Engineer: The target is a bacterial cysteine-rich CPCC domain-containing protein: MMQEKESRLPCPCCESLTIGVRDDYEICPVCGWEDDPVQSDDPTFAGGANQSSLNEARKHWQTTRTKVH

The starting antibody Fv, numbered sequentially along each chain, is: VH: EVQLVESGGGLVQPGGSLRLSCAASGFTEPINNIHWVRQAPGKGLEWVAVIYASLGTTAYADSVKGRFTISADTSKNTAYLQMNSLRAEDTAVYYCARLVLDDLILEYYWGQGTLVTVSS VL: DIQMTQSPSSLSASVGDRVTITCRASQDIRDYLAWYQQKPGKAPKLLIYSADNLQSGVPSRFSGSGSGTDFTLTISSLQPEDFATYYCQQNKRRIQTFGQGTKVEIK

Analyst: All structures and binding effects here are computed rather than measured, and may be mistaken.

Engineer: What happens with VH I31→T, N33→L and L99→F? I31 has no stable contact, N33 hydrogen-bonds to the backbone of target P29 and V30, and L99 rests on that proline.

Analyst: Predicted affinity falls. The antibody shifts, and all three new residues only graze the target. Leucine's side chain cannot hydrogen-bond, which may contribute, but the mutations are not separated.

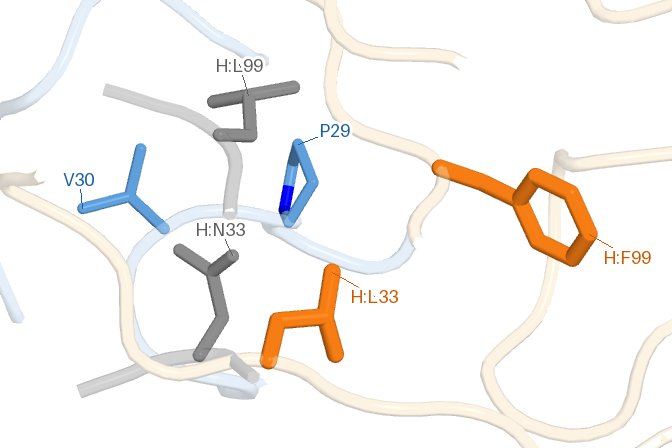
VH N33→L and L99→F by target P29 and V30, with old side chains gray, new ones orange and target residues blue. The close-ups each come from a single predicted structure, whose polar contacts are dashed; a bond that most other predictions lack is treated as absent in the text.

Engineer: And VH Y52→V with VL Y49→R and R93→Y? Y52 lies against target C31 and G32, Y49 makes no lasting contact, and R93 brushes target I27.

Analyst: This mutant is inferior by the score. The pose moves and VL R49 forms a salt bridge with target E4, but VH V52 keeps only target G32. Valine may cover too little of the surface the ring occupied.

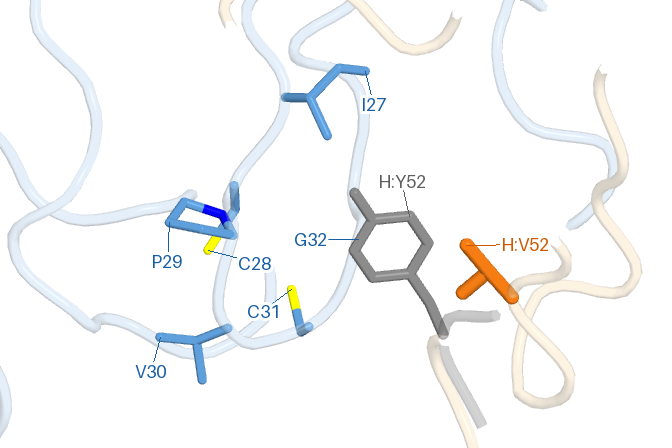
VH Y52→V beside target residues I27 to G32.

Engineer: Suppose VH takes Y52→G, S54→L and L99→P. S54 sits against target W61, while Y52 and L99 meet target C31, G32 and P29.

Analyst: It comes out far behind in the prediction. In a shifted pose, L54 and P99 keep their predecessors' partners, but position 52 loses its hold and VH N32 leaves target W61. Removing the ring is one plausible cause.

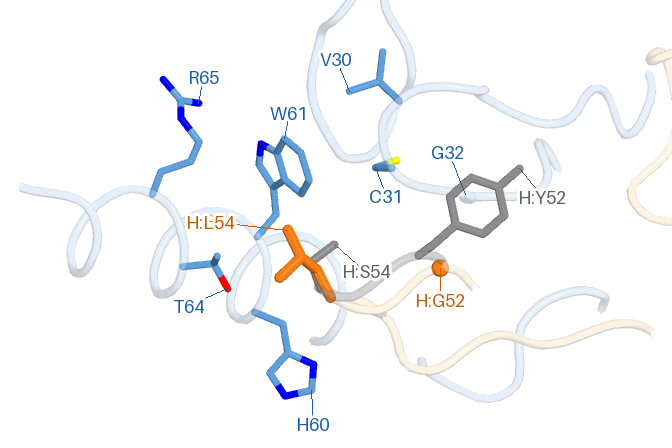
VH S54→L and Y52→G near target C31, G32, H60 and W61.

Engineer: What about VH N33→Y alone, replacing the residue bonded to the backbone of target P29 and V30?

Analyst: Predicted affinity falls sharply. Tyrosine hardly reaches target P29, the hydrogen bonds vanish and the antibody repositions. The site probably needs a compact polar group placed exactly against that backbone.

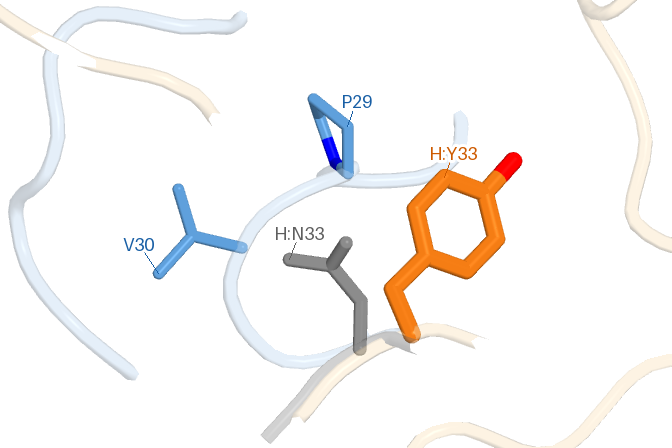
VH N33→Y with target P29 and V30.

Engineer: How does VH E29→Y fare? The glutamate only skims target R65 and V68.

Analyst: It is superior by the score and becomes the current lead. Tyrosine settles against target R65 and K67. Arginine and lysine have long hydrocarbon stems and positive tips, both suited to an aromatic face, which likely explains the gain.

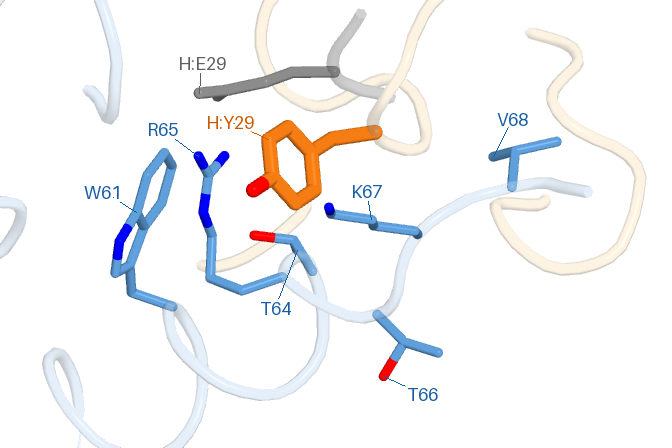
VH E29→Y near target W61 and T64 to V68.

Engineer: On that lead, what does VH S54→G do? Here the serine contacts target H60 and W61.

Analyst: The mutant is less likely to bind, by the model. Glycine only grazes target H60 and T64, so even a small side chain seems useful against this helix.

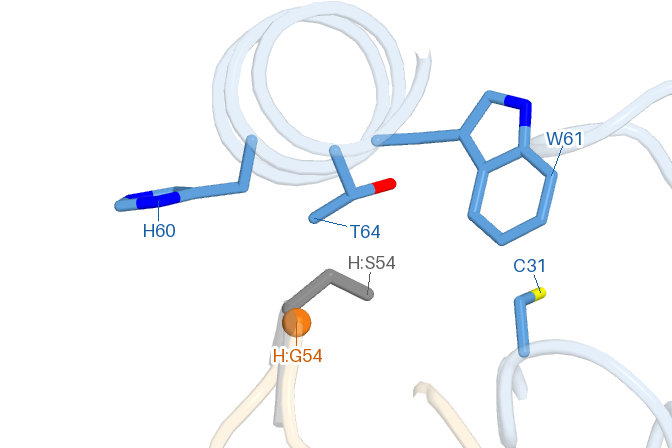
VH S54→G beside target H60, W61 and T64.

Engineer: Consider VH P30→E and Y52→I with VL L54→Y. P30 touches target V68, Y52 spans target V30 to G32, and L54 is out of contact.

Analyst: It is far inferior by the score. VH E30 gains a backbone hydrogen bond with target T66, and VL Y54 stays clear. VH I52 retains only target G32, as valine did, suggesting that branched side chains replace the flat ring poorly.

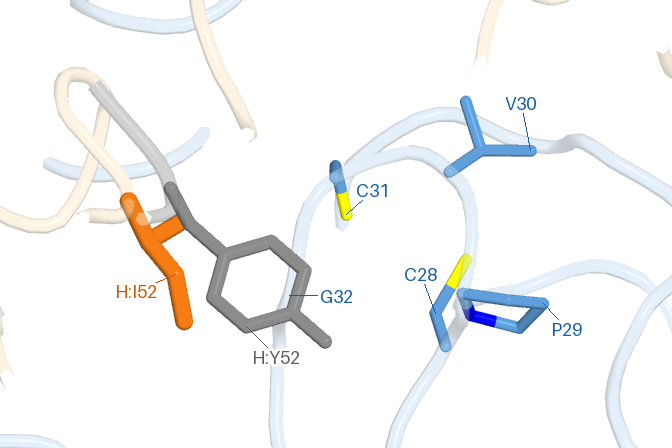
VH Y52→I with target residues C28 to G32.

Engineer: And VH Y29→K, changing the residue that lies along target R65 and K67?

Analyst: Predicted affinity drops. Lysine finds no stable contact, presumably because it lacks the ring and brings positive charge toward two positive residues.

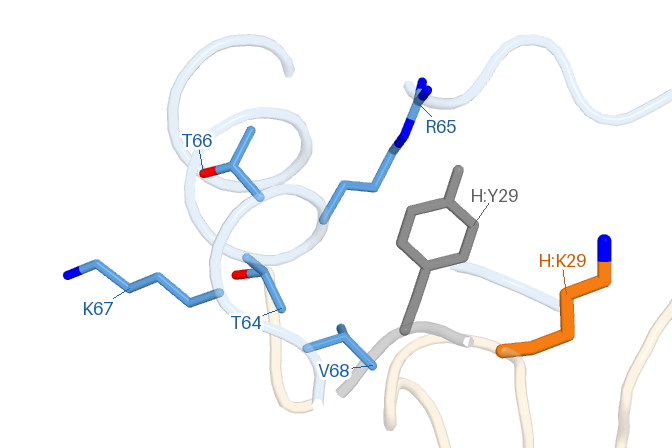
VH Y29→K near target residues T64 to V68.

Engineer: Take VH L104→V with VL R30→N and Y32→L. L104 contacts target L17. R30 touches target V21 and salt-bridges to D24 and E26. Y32 rests on target E26 and hydrogen-bonds to it and the G20 backbone.

Analyst: This mutant comes out ahead in the prediction, so the current lead takes all three mutations. VL N30 hydrogen-bonds to both acids, VL L32 keeps only the packing on target E26, and VH V104 hardly reaches target L17. VL K92 gains a salt bridge to target D24 and packs against both acids. That rearrangement may offset the lost bonds, though no single mutation can be credited.

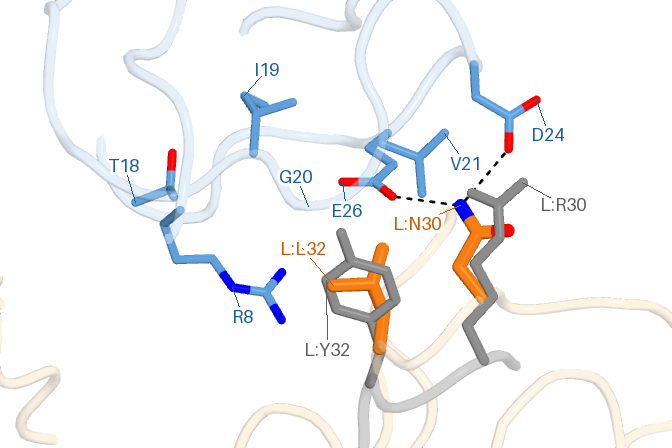
VL R30→N and Y32→L around target G20, V21, D24 and E26.

Engineer: What of VH N33→I, L55→Y and L106→N? N33 bonds to the backbone of target P29 and V30, L55 meets target G32 and A57, and L106 has no steady partner.

Analyst: By the model, it is much less likely to bind. Y55 adds contacts with target C13 and C31, but I33 offers only packing, and VH L99 loses target P29 and V30. Extra contact apparently fails to compensate for disturbing that loop's anchors.

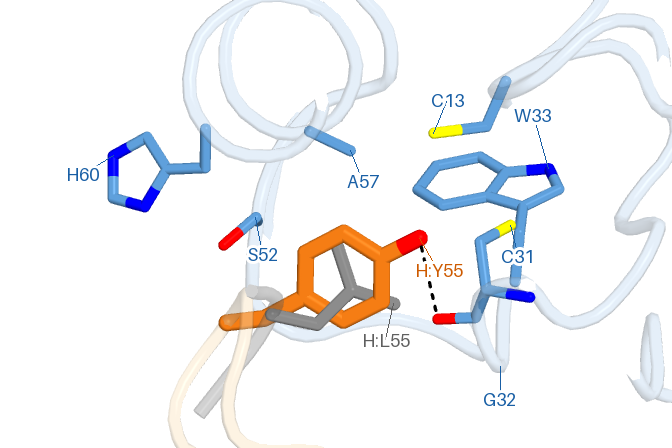
VH L55→Y among target C13, C31, G32 and A57.

Engineer: Then VH F27→A, L55→P and L99→T? F27 brushes target V68, L55 lies on target G32 and A57, and L99 covers target P29 and V30.

Analyst: There is a large fall in predicted affinity. A27 still brushes target V68, but P55 gives up both of leucine's contacts and T99 keeps only target P29. Reduced hydrophobic coverage is a likely cause.

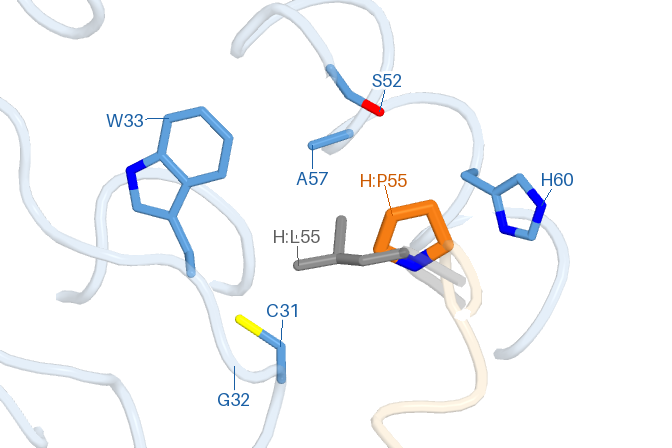
VH L55→P near target G32, S52, A57 and H60.

Engineer: How about VH Y29→H and N32→T with VL K92→A? Y29 lies along target R65 to K67, and N32 skims target V30, C31 and W61. K92 engages target D24, E26 and the I27 backbone.

Analyst: That lands far behind in the prediction. VH T32 packs against target W61, but VH H29 has no stable contact, VH T28 releases target K67 and V68, and VL A92 loses the salt bridge. Two separate patches weaken, and either could be responsible.

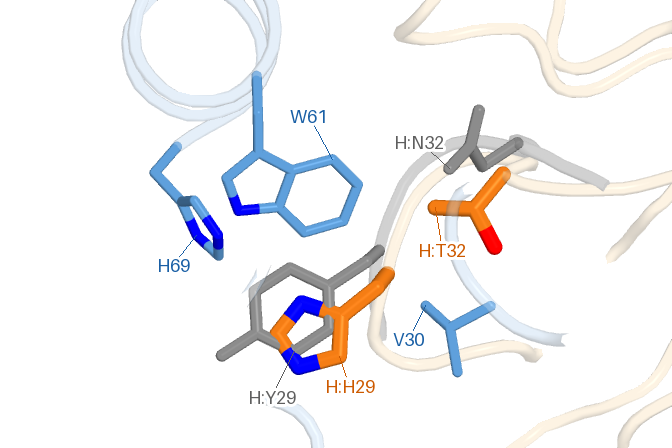
VH Y29→H and N32→T with target V30, W61 and H69, the old binder overlaid on the new pose.

Engineer: What if VH Y29→T joins VL L32→Y and S50→D? Y29 contacts target R65 to K67, L32 rests on target E26, and S50 has a backbone hydrogen bond to target K5.

Analyst: The score rates it inferior. VL Y32 recovers its original hydrogen bonds and VL D50 pairs with target R8. However, VH T29 only grazes target R65 and V68, and VH T28 again lets go. Losing the ring at VH 29 may outweigh the gains.

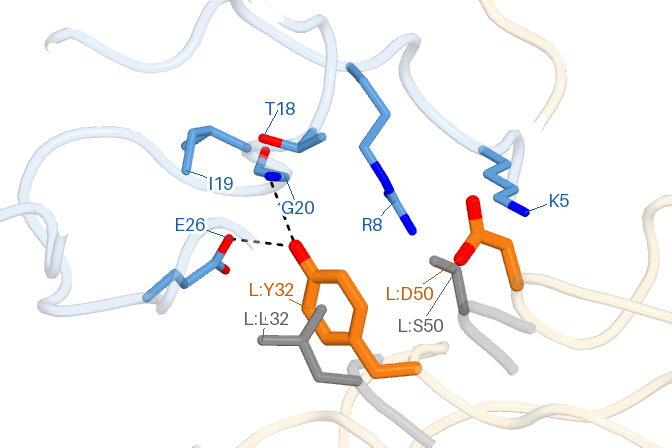
VL L32→Y and S50→D near target K5, R8, G20 and E26.

Engineer: Does VH I34→V matter? The isoleucine makes no steady target contact.

Analyst: Predicted affinity is about unchanged, and the current lead stays. Valine also remains off the target, as might be expected of this conservative swap.

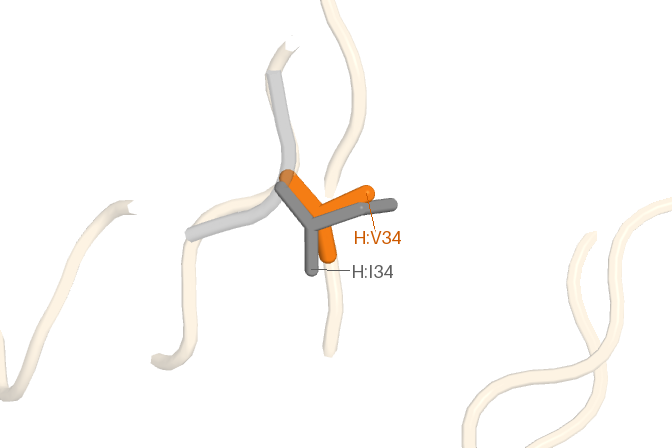
VH I34→V, with no target residue close enough to draw.

Engineer: Now VH Y52→F, L101→D and V104→G with VL K92→R. Y52 contacts target C31 and G32, L101 meets target S16, and V104 skims target L17. K92 holds target D24, E26 and I27.

Analyst: Predicted affinity rises, and this becomes the current lead. VH F52 covers target V30 to G32, so the hydroxyl seems dispensable. VH D101 adds a hydrogen bond to target S16, while VH G104 is out of contact. VL R92 keeps the salt bridge and bonds to the backbone of target D24 and Y25. The new polar contacts may help, but the four mutations share the result.

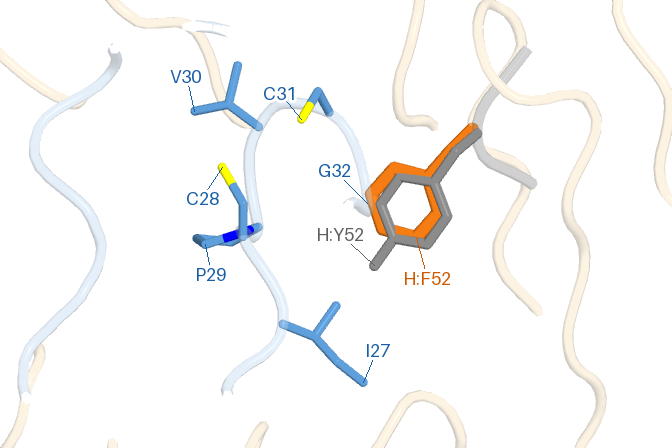
VH Y52→F against target residues I27 to G32.

Engineer: And VH Y29→W, where tyrosine rests on target R65 and K67?

Analyst: It is roughly level by the score, so tyrosine stays. Tryptophan keeps both contacts and adds target T66. Either large aromatic seems to serve.

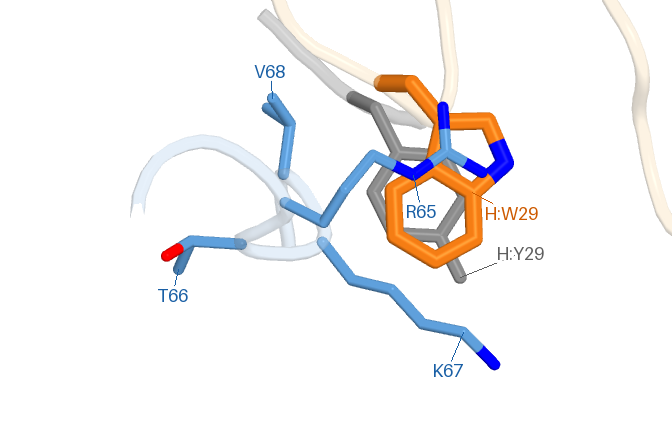
VH Y29→W alongside target residues R65 to V68.

Engineer: What follows from VH S54→G, L99→Q and D101→R? S54 touches target W61, L99 covers target P29 and V30, and D101 hydrogen-bonds to target S16.

Analyst: The model makes binding much less likely. G54 trades its packing for a backbone bond to target H60, Q99 loses target V30, and R101 touches target S16 without the hydrogen bond. Glycine was already unfavorable alone, and the other losses probably add to it.

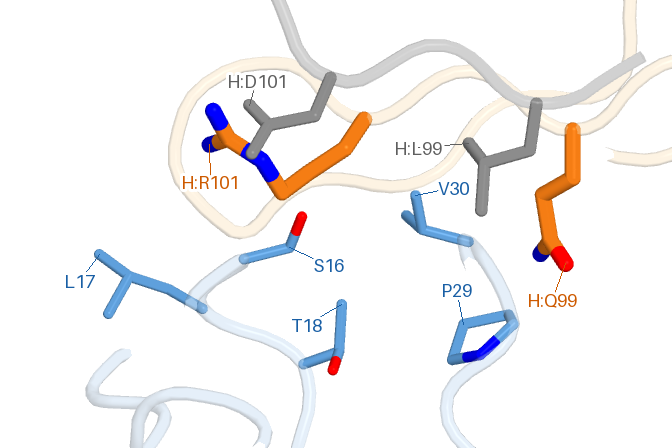
VH D101→R and L99→Q near target S16, P29 and V30.

Engineer: What about VH T28→E and S54→T with VL L32→A? T28 touches target K67 and pairs backbones with V68, S54 meets target W61, and L32 rests on target E26.

Analyst: It comes out behind in the prediction. VH E28 adds a salt bridge to target K67 and VH T54 also reaches target H60, but VL A32 loses contact. That lost packing may matter, though the contacts leave the cause unsettled.

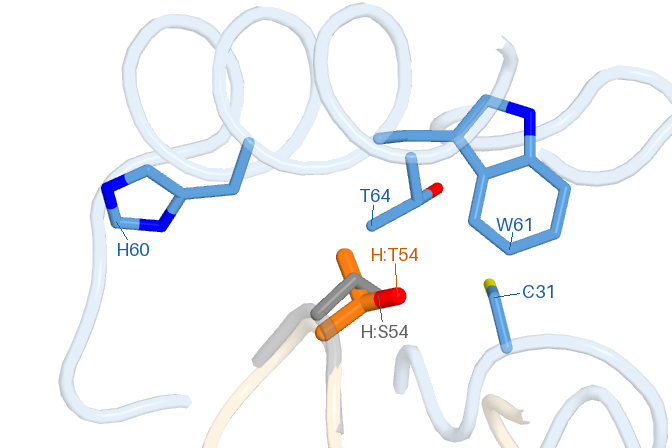
VH S54→T beside target C31, H60, W61 and T64.

Engineer: Which design is best overall?

Analyst: The current lead, with VH E29→Y, Y52→F, L101→D and L104→G, and VL R30→N, Y32→L and K92→R. It is far superior to the start by the score, and its interface is predicted with confidence. Its sequence is: VH: EVQLVESGGGLVQPGGSLRLSCAASGFTYPINNIHWVRQAPGKGLEWVAVIFASLGTTAYADSVKGRFTISADTSKNTAYLQMNSLRAEDTAVYYCARLVDDDGILEYYWGQGTLVTVSS VL: DIQMTQSPSSLSASVGDRVTITCRASQDINDLLAWYQQKPGKAPKLLIYSADNLQSGVPSRFSGSGSGTDFTLTISSLQPEDFATYYCQQNRRRIQTFGQGTKVEIK

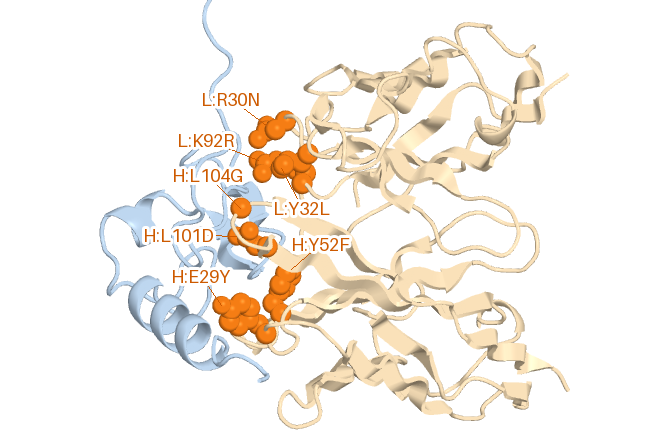
The whole final complex, with the target pale blue, the binder pale orange and side chains that differ from the start as orange spheres.

Engineer: So what does this target want from a binder?

Analyst: Around the target loop from P29 to G32, the predictions favor asparagine at VH 33 for backbone hydrogen bonds, an aromatic ring at VH 52, and leucines at VH 55 and 99. They favor tyrosine or tryptophan at VH 29 against target R65 and K67, and serine at VH 54 against target W61. Single mutations support positions 29, 33 and 54; the others rest on combinations.

With the same caution, they favor aspartate at VH 101 for target S16, and asparagine at VL 30, leucine at VL 32 and arginine at VL 92 around the acidic target D24 and E26. VL D31 and R94, never varied, supply salt bridges to target R8 and E34.

The predictions argue against bulky or nonpolar replacements at VH 33, losing the ring at VH 52, lysine or small residues at VH 29, and glycine at VH 54. An added salt bridge elsewhere does not rescue mutants that give up existing packing.